Designing a small binder for the endoribonuclease YoeB

YoeB is a bacterial toxin that cuts messenger RNA. The site in question combines a helical face with a short strand and neighbouring loops, and it is rich in charged side chains.

The target: MRLVSDRSAWDDCTHWQTTDRKVLQRINTLIDAALRDPLDGIGKPEQLKYGAAGAWSRRITEEHRLVYLVDGEDLIILQARYHY

The starting binder, a 93-residue miniprotein: MDVDIPVRKSLEEAEEIIRRALEGFARVKVEVFEKSDGNPVILAEGYDEEDEEISIQYVDGGDLDVDAYDARSEEFRERFLEVVRRLEEELSN

Backbone model:
């Protein structure tokens, strides 16, 4: 499975790189878990009812979510900051 | 909050110890897998009743890392430290 990032999700990650590297480590751990199994694992994955069809969310912290979807062989990261 | 704990146990023993240390949390998830370099890994997390989270990562042969990325309440901080104390006692002896 390939990892693909929207530009906004990349900007979220670079925000964390300069603001809080422990949060970036958490995000990387969640992305690796999603690559192993997009539907189950750490971070309380749940399917979003609104927004991008087929998108999933994992908890980074109380205020922040990792949002992603699977498109064929791609895991597409849509967001890594804020709560929708 | 983060703490690294030396491990003097097998991977199987460490998994059991981690699962016991997280008993009583409202939600617990444990993953065991191999990284691409072949090293076994345990990832675990526990959420309390207020949805505050403790995260555990152990790569076989290394130290066990315990993190709380969003420890806002004093009760949760005390619970975090209790989990760490139990892990140190059981893993390092």
């Amino acid at each position: 499975m390939r990892l693909v990032s929207d530009r906004s999700a990349w900007d979220d990650c670079t925000h964390w790189q300069t603001t809080d590297r422990k949060v970036l480590q958490r995000i990387n751990t969640l992305i690796d878990a999603a690559l192993r199994d997009p539907l189950d694992g750490i971070g309380k994955p749940e399917q979003l009812k609104y927004g991008a069809a087929g998108a999933w969310s994992r908890r980074i912290t109380e205020e922040h979510r990792l949002v992603y979807l699977v498109d064929g062989e791609d895991l597409i990261i849509l967001q890594a900051r804020y709560h929708y | 909050m983060d703490v690294d704990i030396p491990v003097r146990k097998s991977l199987e023993e460490a998994e059991e110890i981690i699962r016991r240390a997280l008993e009583g949390f409202a939600r617990v998830k444990v993953e065991v897998f191999e990284k691409s370099d072949g090293n076994p890994v345990i990832l675990a997390e526990g959420y309390d009743e207020e949805d505050e989270e403790i995260s555990i990562q152990y790569v076989d042969g290394g130290d066990l890392d315990v993190d709380a990325y969003d420890a806002r309440s004093e009760e949760f901080r005390e619970r975090f430290l209790e989990v760490v104390r139990r892990l140190e006692e059981e893993l390092s002896n």

The target offers positive charge at Lys22, Arg26, Arg36, Lys44 and Arg59, negative charge at Asp32, Asp40 and Glu62, and packing surface at Thr29, Ile42 and Thr61. The binder meets it mainly with strands.

All structures here are computed, and each edit's effect is inferred from the predicted interface, not measured. Every mutant is made from the running best, initially the starting binder, and compared with it. Edited residues are always the binder's.

The first mutant has arginine in place of Glu45 and glycine in place of Asp51. Glu45 pairs with target Arg26 and hydrogen-bonds to the target's Gly43 backbone, while Asp51 pairs with target Lys44 and Arg59. What happens to binding?

Result: It likely drops sharply, and no reliable complex emerges. Removing acids and adding a positive charge probably suits this basic patch poorly.

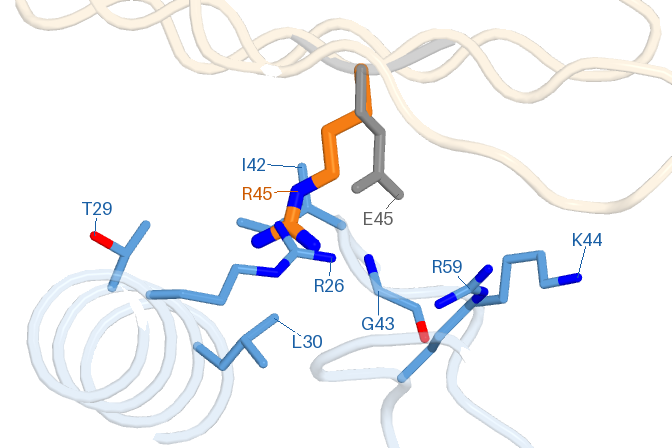
Arginine in place of Glu45 near target Arg26, Ile42 and Arg59, with the old side chain gray, the new one orange and target residues blue. Dashes in these pictures mark polar contacts in a single prediction; the text follows the consensus of the predictions, so the two can differ.

Take tyrosine in place of Glu31 and glutamine in place of Tyr69. Glu31 forms a salt bridge with target Arg36 and a hydrogen bond to the target's Ile42 backbone; Tyr69 rests against target Lys22 and Arg26. Does this help or harm?

Result: It harms predicted binding greatly, leaving the binder's placement uncertain. Either edit could be responsible.

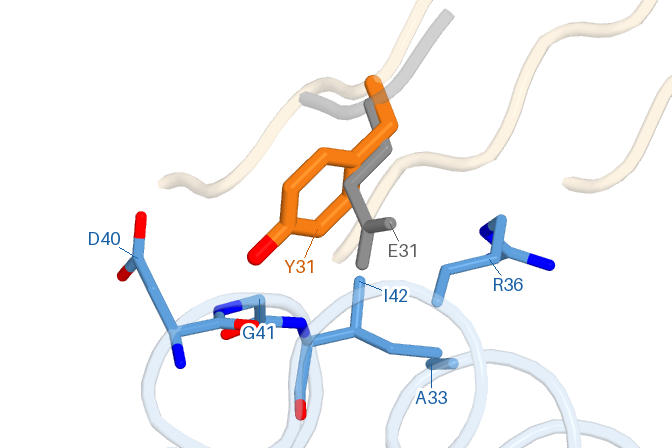
Tyrosine in place of Glu31, beside target Arg36 and Ile42.

Now try leucine in place of Glu31 alone, facing the same target Arg36 and Ile42. What do you predict for complex formation?

Result: It is predicted to be strongly disfavoured, with no dependable pose. Leucine can pack, so the missing charge and hydrogen bond are the likely cause.

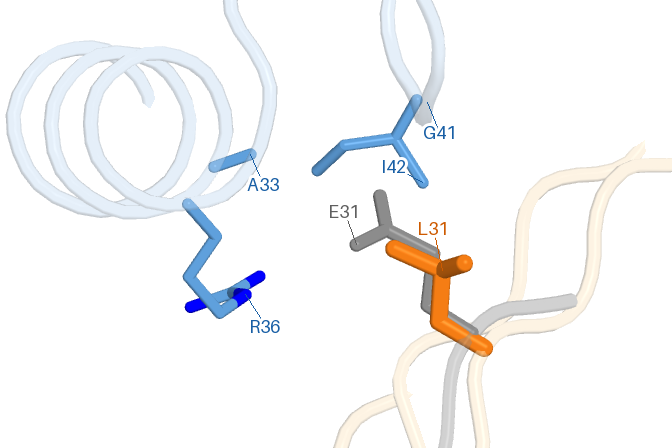
Leucine in place of Glu31, beside target Arg36 and Ile42.

The binder's Asp2 and Asp67 each form a salt bridge with target Lys22. Would threonine in place of Asp2 and leucine in place of Asp67 hurt the grip?

Result: Yes, the predicted grip is far weaker and the docking unclear. Stripping these acidic partners from the lysine together may be too costly.

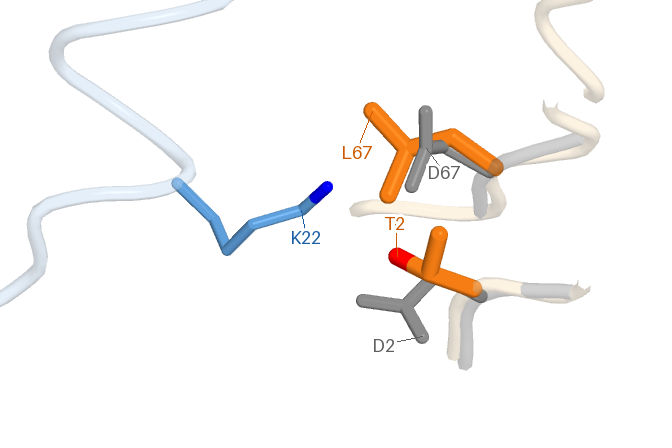
Threonine in place of Asp2 and leucine in place of Asp67, around target Lys22.

Consider tyrosine in place of Glu31, methionine in place of Glu45 and aspartate in place of Glu52. The first two glutamates pair with target Arg36 and Arg26 respectively; the third only grazes target Arg59. Which way is binding pushed?

Result: Steeply downward, in the prediction, with no trustworthy arrangement. The lost salt bridges are plausible causes, though the edits cannot be separated.

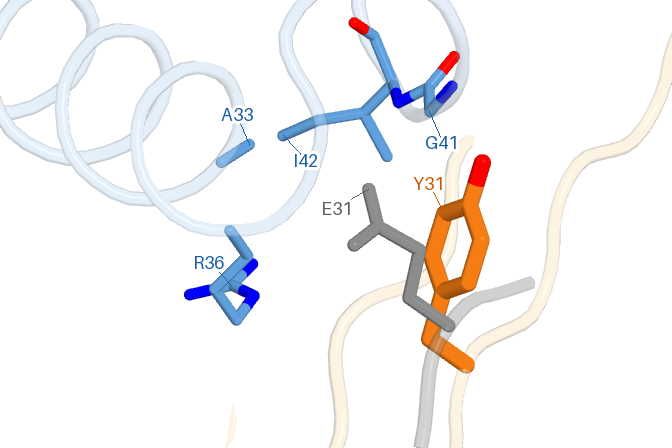
Tyrosine in place of Glu31, with target Ala33, Arg36 and Ile42.

Next come aspartate in place of Glu31, isoleucine in place of Leu43 and aspartate in place of Glu53. Glu31 reaches target Arg36, Leu43 lies against target Thr29 and Ile42, and Glu53 pairs with target Arg26. What happens to binding?

Result: It likely goes down, and the pose becomes doubtful. Every charge is preserved, which suggests that reach or shape matters too.

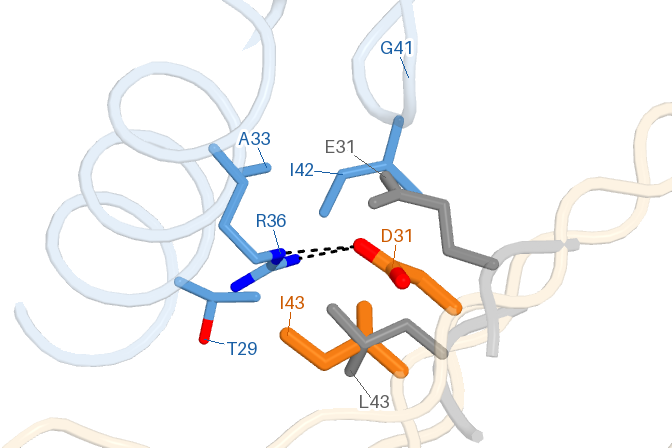
Aspartate in place of Glu31 and isoleucine in place of Leu43, near target Thr29, Arg36 and Ile42.

This mutant has glutamate in place of Lys29, glutamine in place of Glu45 and phenylalanine in place of Tyr47. Lys29 pairs with target Asp40, Glu45 with target Arg26, and Tyr47 leans on target Lys44 and Arg59. Help or harm?

Result: Severe harm is predicted, and the new contacts cannot be trusted. An acid facing target Asp40 may be repelled, though the other edits could contribute.

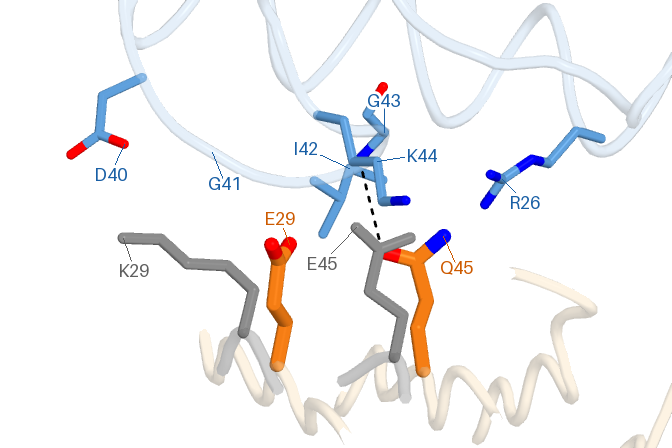
Glutamine in place of Glu45 and glutamate in place of Lys29, near target Arg26 and Asp40.

Put phenylalanine in place of Leu43, which sits on target Thr29 and Ile42, and asparagine in place of Asp67, a partner of target Lys22. What do you expect for complex formation?

Result: It is predicted to be about unchanged, so the edits are not kept. Phe43 retains the packing and reaches target Asp32, as do binder Phe33 and Lys35, while Asn67 only brushes target Lys22. Gains and losses may cancel.

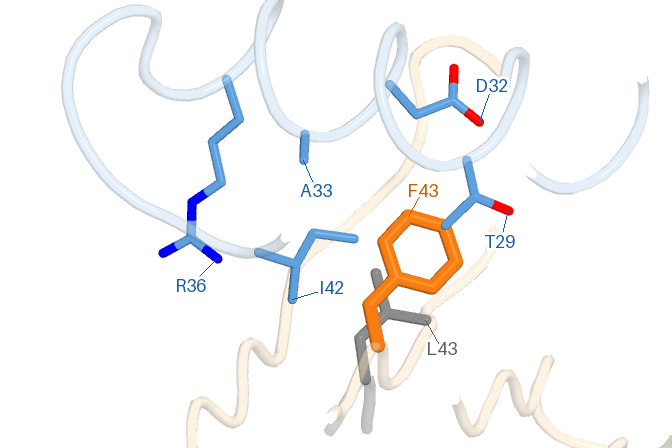
Phenylalanine in place of Leu43, with target Thr29, Asp32 and Ile42.

On the binder's fourth strand, Glu53 pairs with target Arg26, while Ile56 has no lasting target contact. Would serine in place of Glu53 and leucine in place of Ile56 hurt the grip?

Result: No, the predicted grip improves, and this mutant becomes the running best. Neither new residue holds the target steadily, although binder Asp70 now packs against target Glu62. The contacts do not really explain the gain.

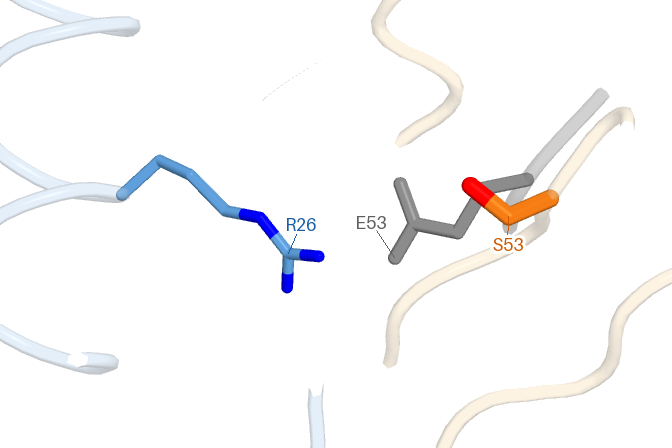
Serine in place of Glu53, near target Arg26.

On that background, try glutamate in place of Tyr69, whose ring lies against target Lys22 and Arg26. In which direction does binding move?

Result: Far downward, by prediction. Glu69 touches target Thr61 and Glu62 and bonds to the latter's backbone, but this brings like charges together. Binder Arg27, Lys29 and Asp51 also lose contacts. Repulsion and the missing ring probably both count.

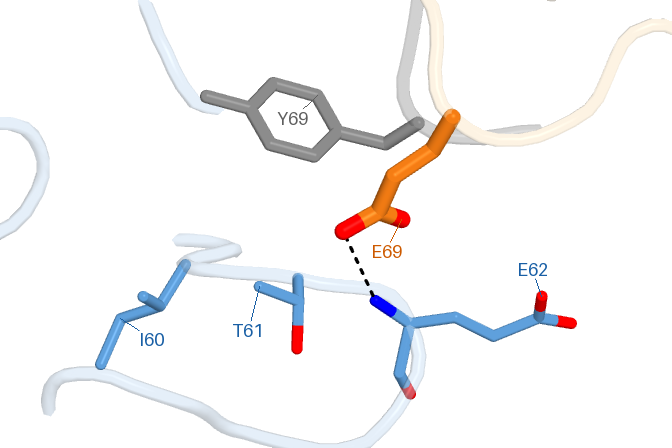
Glutamate in place of Tyr69, with target Ile60, Thr61 and Glu62.

Now take arginine in place of Leu43, alanine in place of Asp51 and leucine in place of Tyr69. Leu43 covers target Thr29 and Ile42, Asp51 engages target Lys44 and Arg59, and Tyr69 meets target Lys22 and Arg26. What happens to binding?

Result: It likely falls a long way, with no convincing complex. A charge on a packing surface, a lost acid and a lost ring could each contribute.

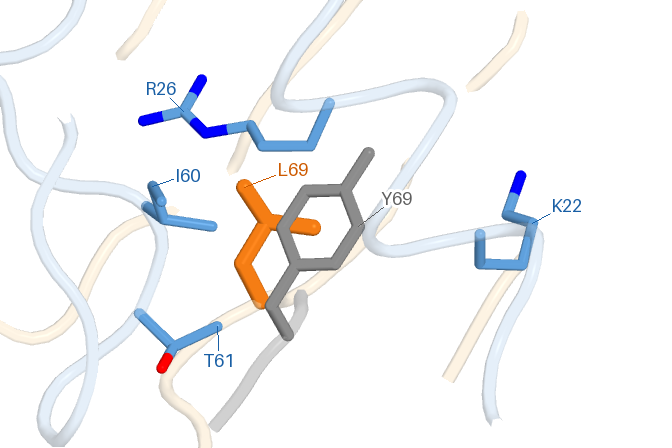
Leucine in place of Tyr69, near target Lys22, Arg26 and Thr61.

The binder's Gln57 only skims target Thr29. Does threonine in place of Gln57 help or harm?

Result: Neither, really, as modelled, and the running best stands. Thr57 makes no consistent target contact, while binder Glu31 gains packing against target Gly41. In this pose there seems little to lose at position 57.

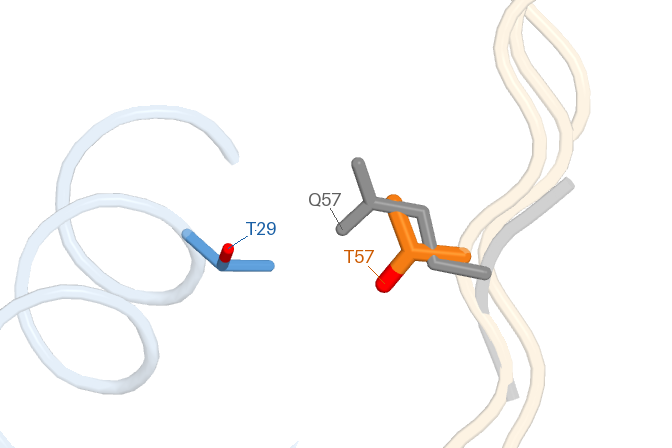
Threonine in place of Gln57, near target Thr29.

Consider glutamine in place of Asp2, leucine in place of Tyr47 and asparagine in place of Arg72. Asp2 now scarcely reaches target Lys22, Tyr47 rests on target Lys44 and Arg59, and Arg72, in a loop, pairs with target Glu62. How does complex formation fare?

Result: It is predicted to be heavily disfavoured, with placement unresolved. Losing the ring or the loop's salt bridge seems a likelier cause than the edit at position 2.

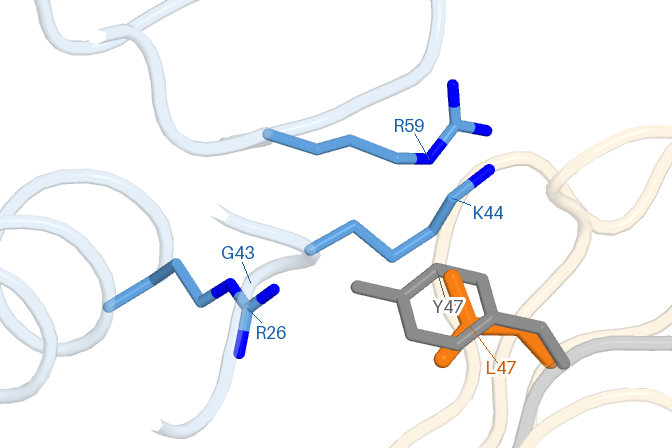
Leucine in place of Tyr47, beside target Lys44 and Arg59.

The binder's Tyr47 packs against target Lys44 and Arg59, and its Asp51 complements their charge. Would glutamine in place of Tyr47 and tryptophan in place of Asp51 hurt the grip?

Result: Yes, it is expected to weaken greatly, and no clear pose remains. A bulky ring at position 51 apparently cannot stand in for the original ring and acid.

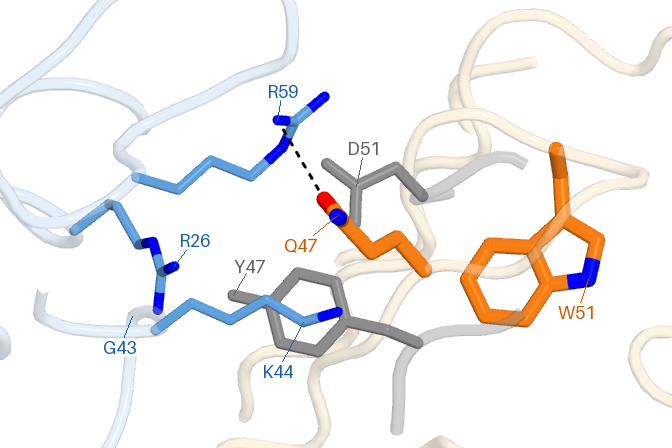
Glutamine in place of Tyr47 and tryptophan in place of Asp51, beside target Lys44 and Arg59.

Try leucine in place of Glu45, serine in place of Asp51 and leucine in place of Gln57. The acids serve target Arg26, Lys44 and Arg59, and Gln57 lightly touches target Thr29. Which way does binding go?

Result: Sharply downward, as computed. The binder docks differently, with Leu45 on target Tyr82, Leu57 on target Leu48 and Tyr84, and Ser51 without a steady partner. The greasier face probably no longer matches the basic patch.

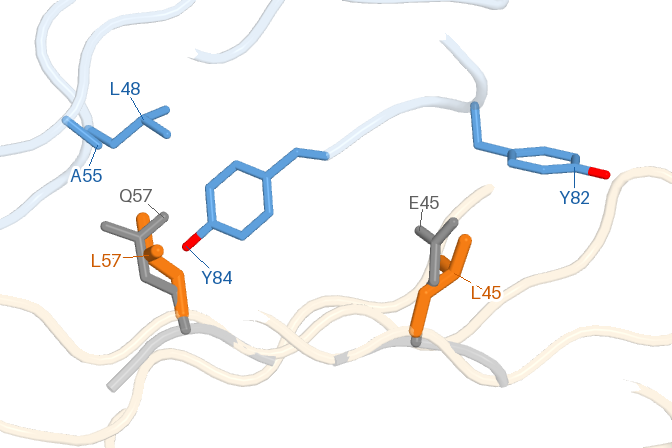
Leucine in place of both Glu45 and Gln57, with target Leu48, Tyr82 and Tyr84.

Lys35, on the binder's second strand, has no stable contact with the target. What happens to binding with glycine in place of Lys35?

Result: It likely goes up a great deal, making this the running best. Gly35 merely grazes target Asp32, but the pose shifts. Binder Asp4 now pairs with target Lys22, binder Lys29 bonds to the target's Gly41 backbone, and binder Phe33 packs against target Asp32, while some contacts of binder Arg27, Lys29 and Asp51 disappear. Glycine's backbone freedom may let the strands settle more favourably.

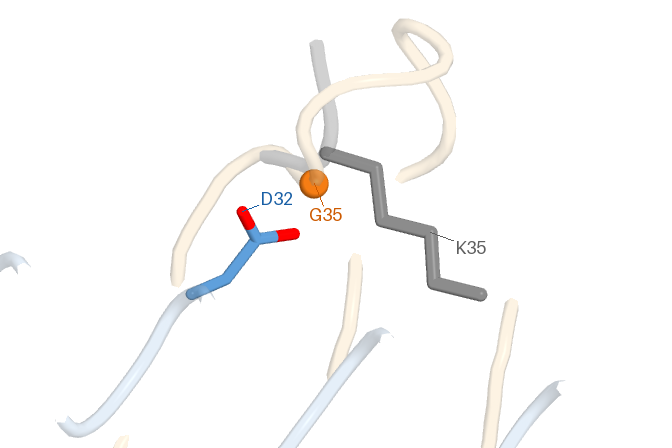
Glycine in place of Lys35, near target Asp32.

In the shifted pose, binder Ser55 hydrogen-bonds to target Arg26, and binder Gln57 bonds to and packs against target Arg26 and Thr29. Do glycine in place of Ser55 and methionine in place of Gln57 help or harm?

Result: They harm predicted binding badly, leaving no credible docking. Lost hydrogen bonds are a likely reason, and glycine may also loosen the strand.

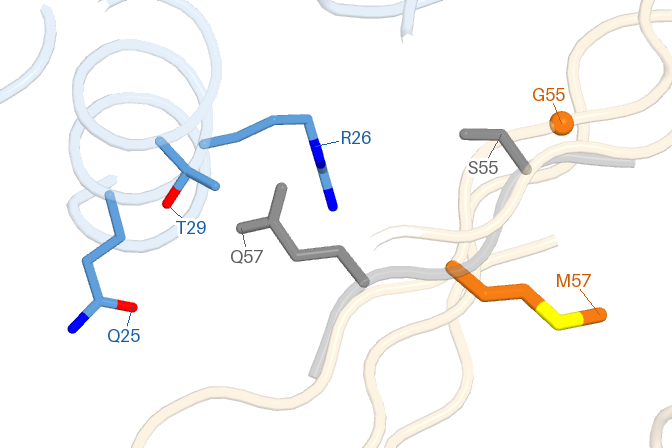
Methionine in place of Gln57 and glycine in place of Ser55, near target Gln25, Arg26 and Thr29.

Take asparagine in place of Asp48, glutamate in place of Asp67 and phenylalanine in place of Tyr69. Asp48 has no regular target partner, and Asp67 just brushes target Thr61. Tyr69 now lies on target Arg59 and Thr61, hydrogen-bonding to target Arg26 and the target's Ile60 backbone. What do you predict for complex formation?

Result: It is predicted to be favoured, and the mutant becomes the running best. Glu67 packs against target Thr61 and bonds to the target's Glu62 backbone, Phe69 covers target Arg59, Thr61 and Glu62, and Asn48 stays unengaged. Binder Glu45 loses its salt bridge to target Arg26, and binder Asp51 its backbone bond to target Lys44. Longer reach at 67 with a ring retained at 69 may help, but no edit can be credited alone.

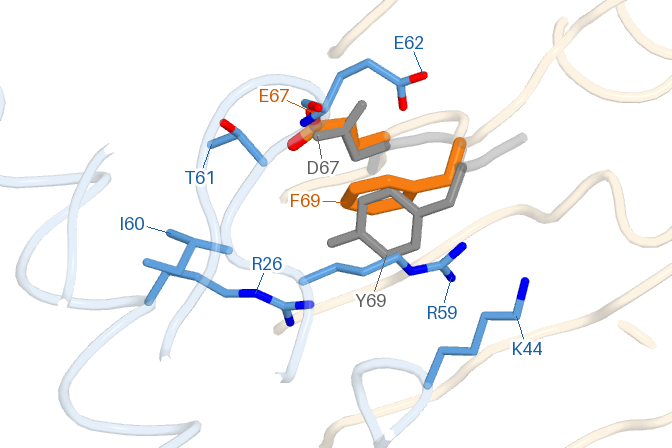
Phenylalanine in place of Tyr69 and glutamate in place of Asp67, with target Arg59, Thr61 and Glu62.

This mutant is the best overall, predicted to bind far better than the start. It carries Gly35, Asn48, Ser53, Leu56, Glu67 and Phe69.

Its sequence: MDVDIPVRKSLEEAEEIIRRALEGFARVKVEVFEGSDGNPVILAEGYNEEDESISLQYVDGGDLDVEAFDARSEEFRERFLEVVRRLEEELSN

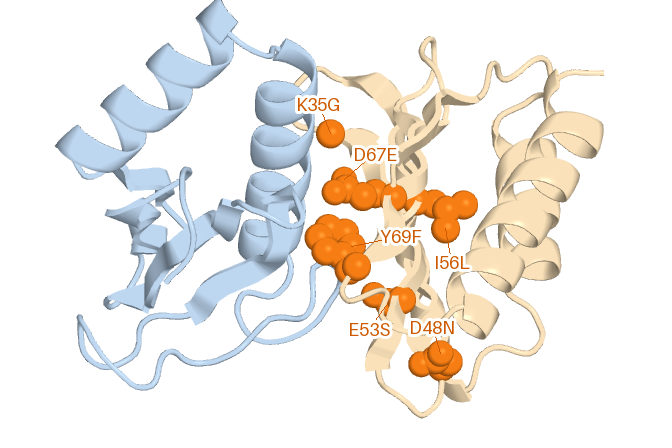
The final complex, with the target pale blue, the binder pale orange and side chains that differ from the start as orange spheres.

So what does YoeB want from a binder? The predictions favour acids facing its basic residues: binder Glu31 at target Arg36, binder Glu45 and Asp51 at target Arg59 and Lys44, and binder Asp4 and Asp65 at target Lys22. Among these, only Glu31 is tested alone. Binder Lys29 supplies the opposite charge for target Asp40.

They also favour a hydrophobic side chain at binder position 43 over target Thr29 and Ile42, aromatic rings at binder positions 47 and 69, and, in the final pose, hydrogen bonding from binder Gln57 to target Arg26 and Thr29. Glycine at binder position 35 gives the clearest single gain, apparently by changing the fit.

They disfavour leucine at binder position 31, glutamate at 69, and combinations that trade the central acids for greasy or positive side chains. Yet not every salt bridge needs saving: the one from binder Glu53 is lost in a mutant predicted to bind better.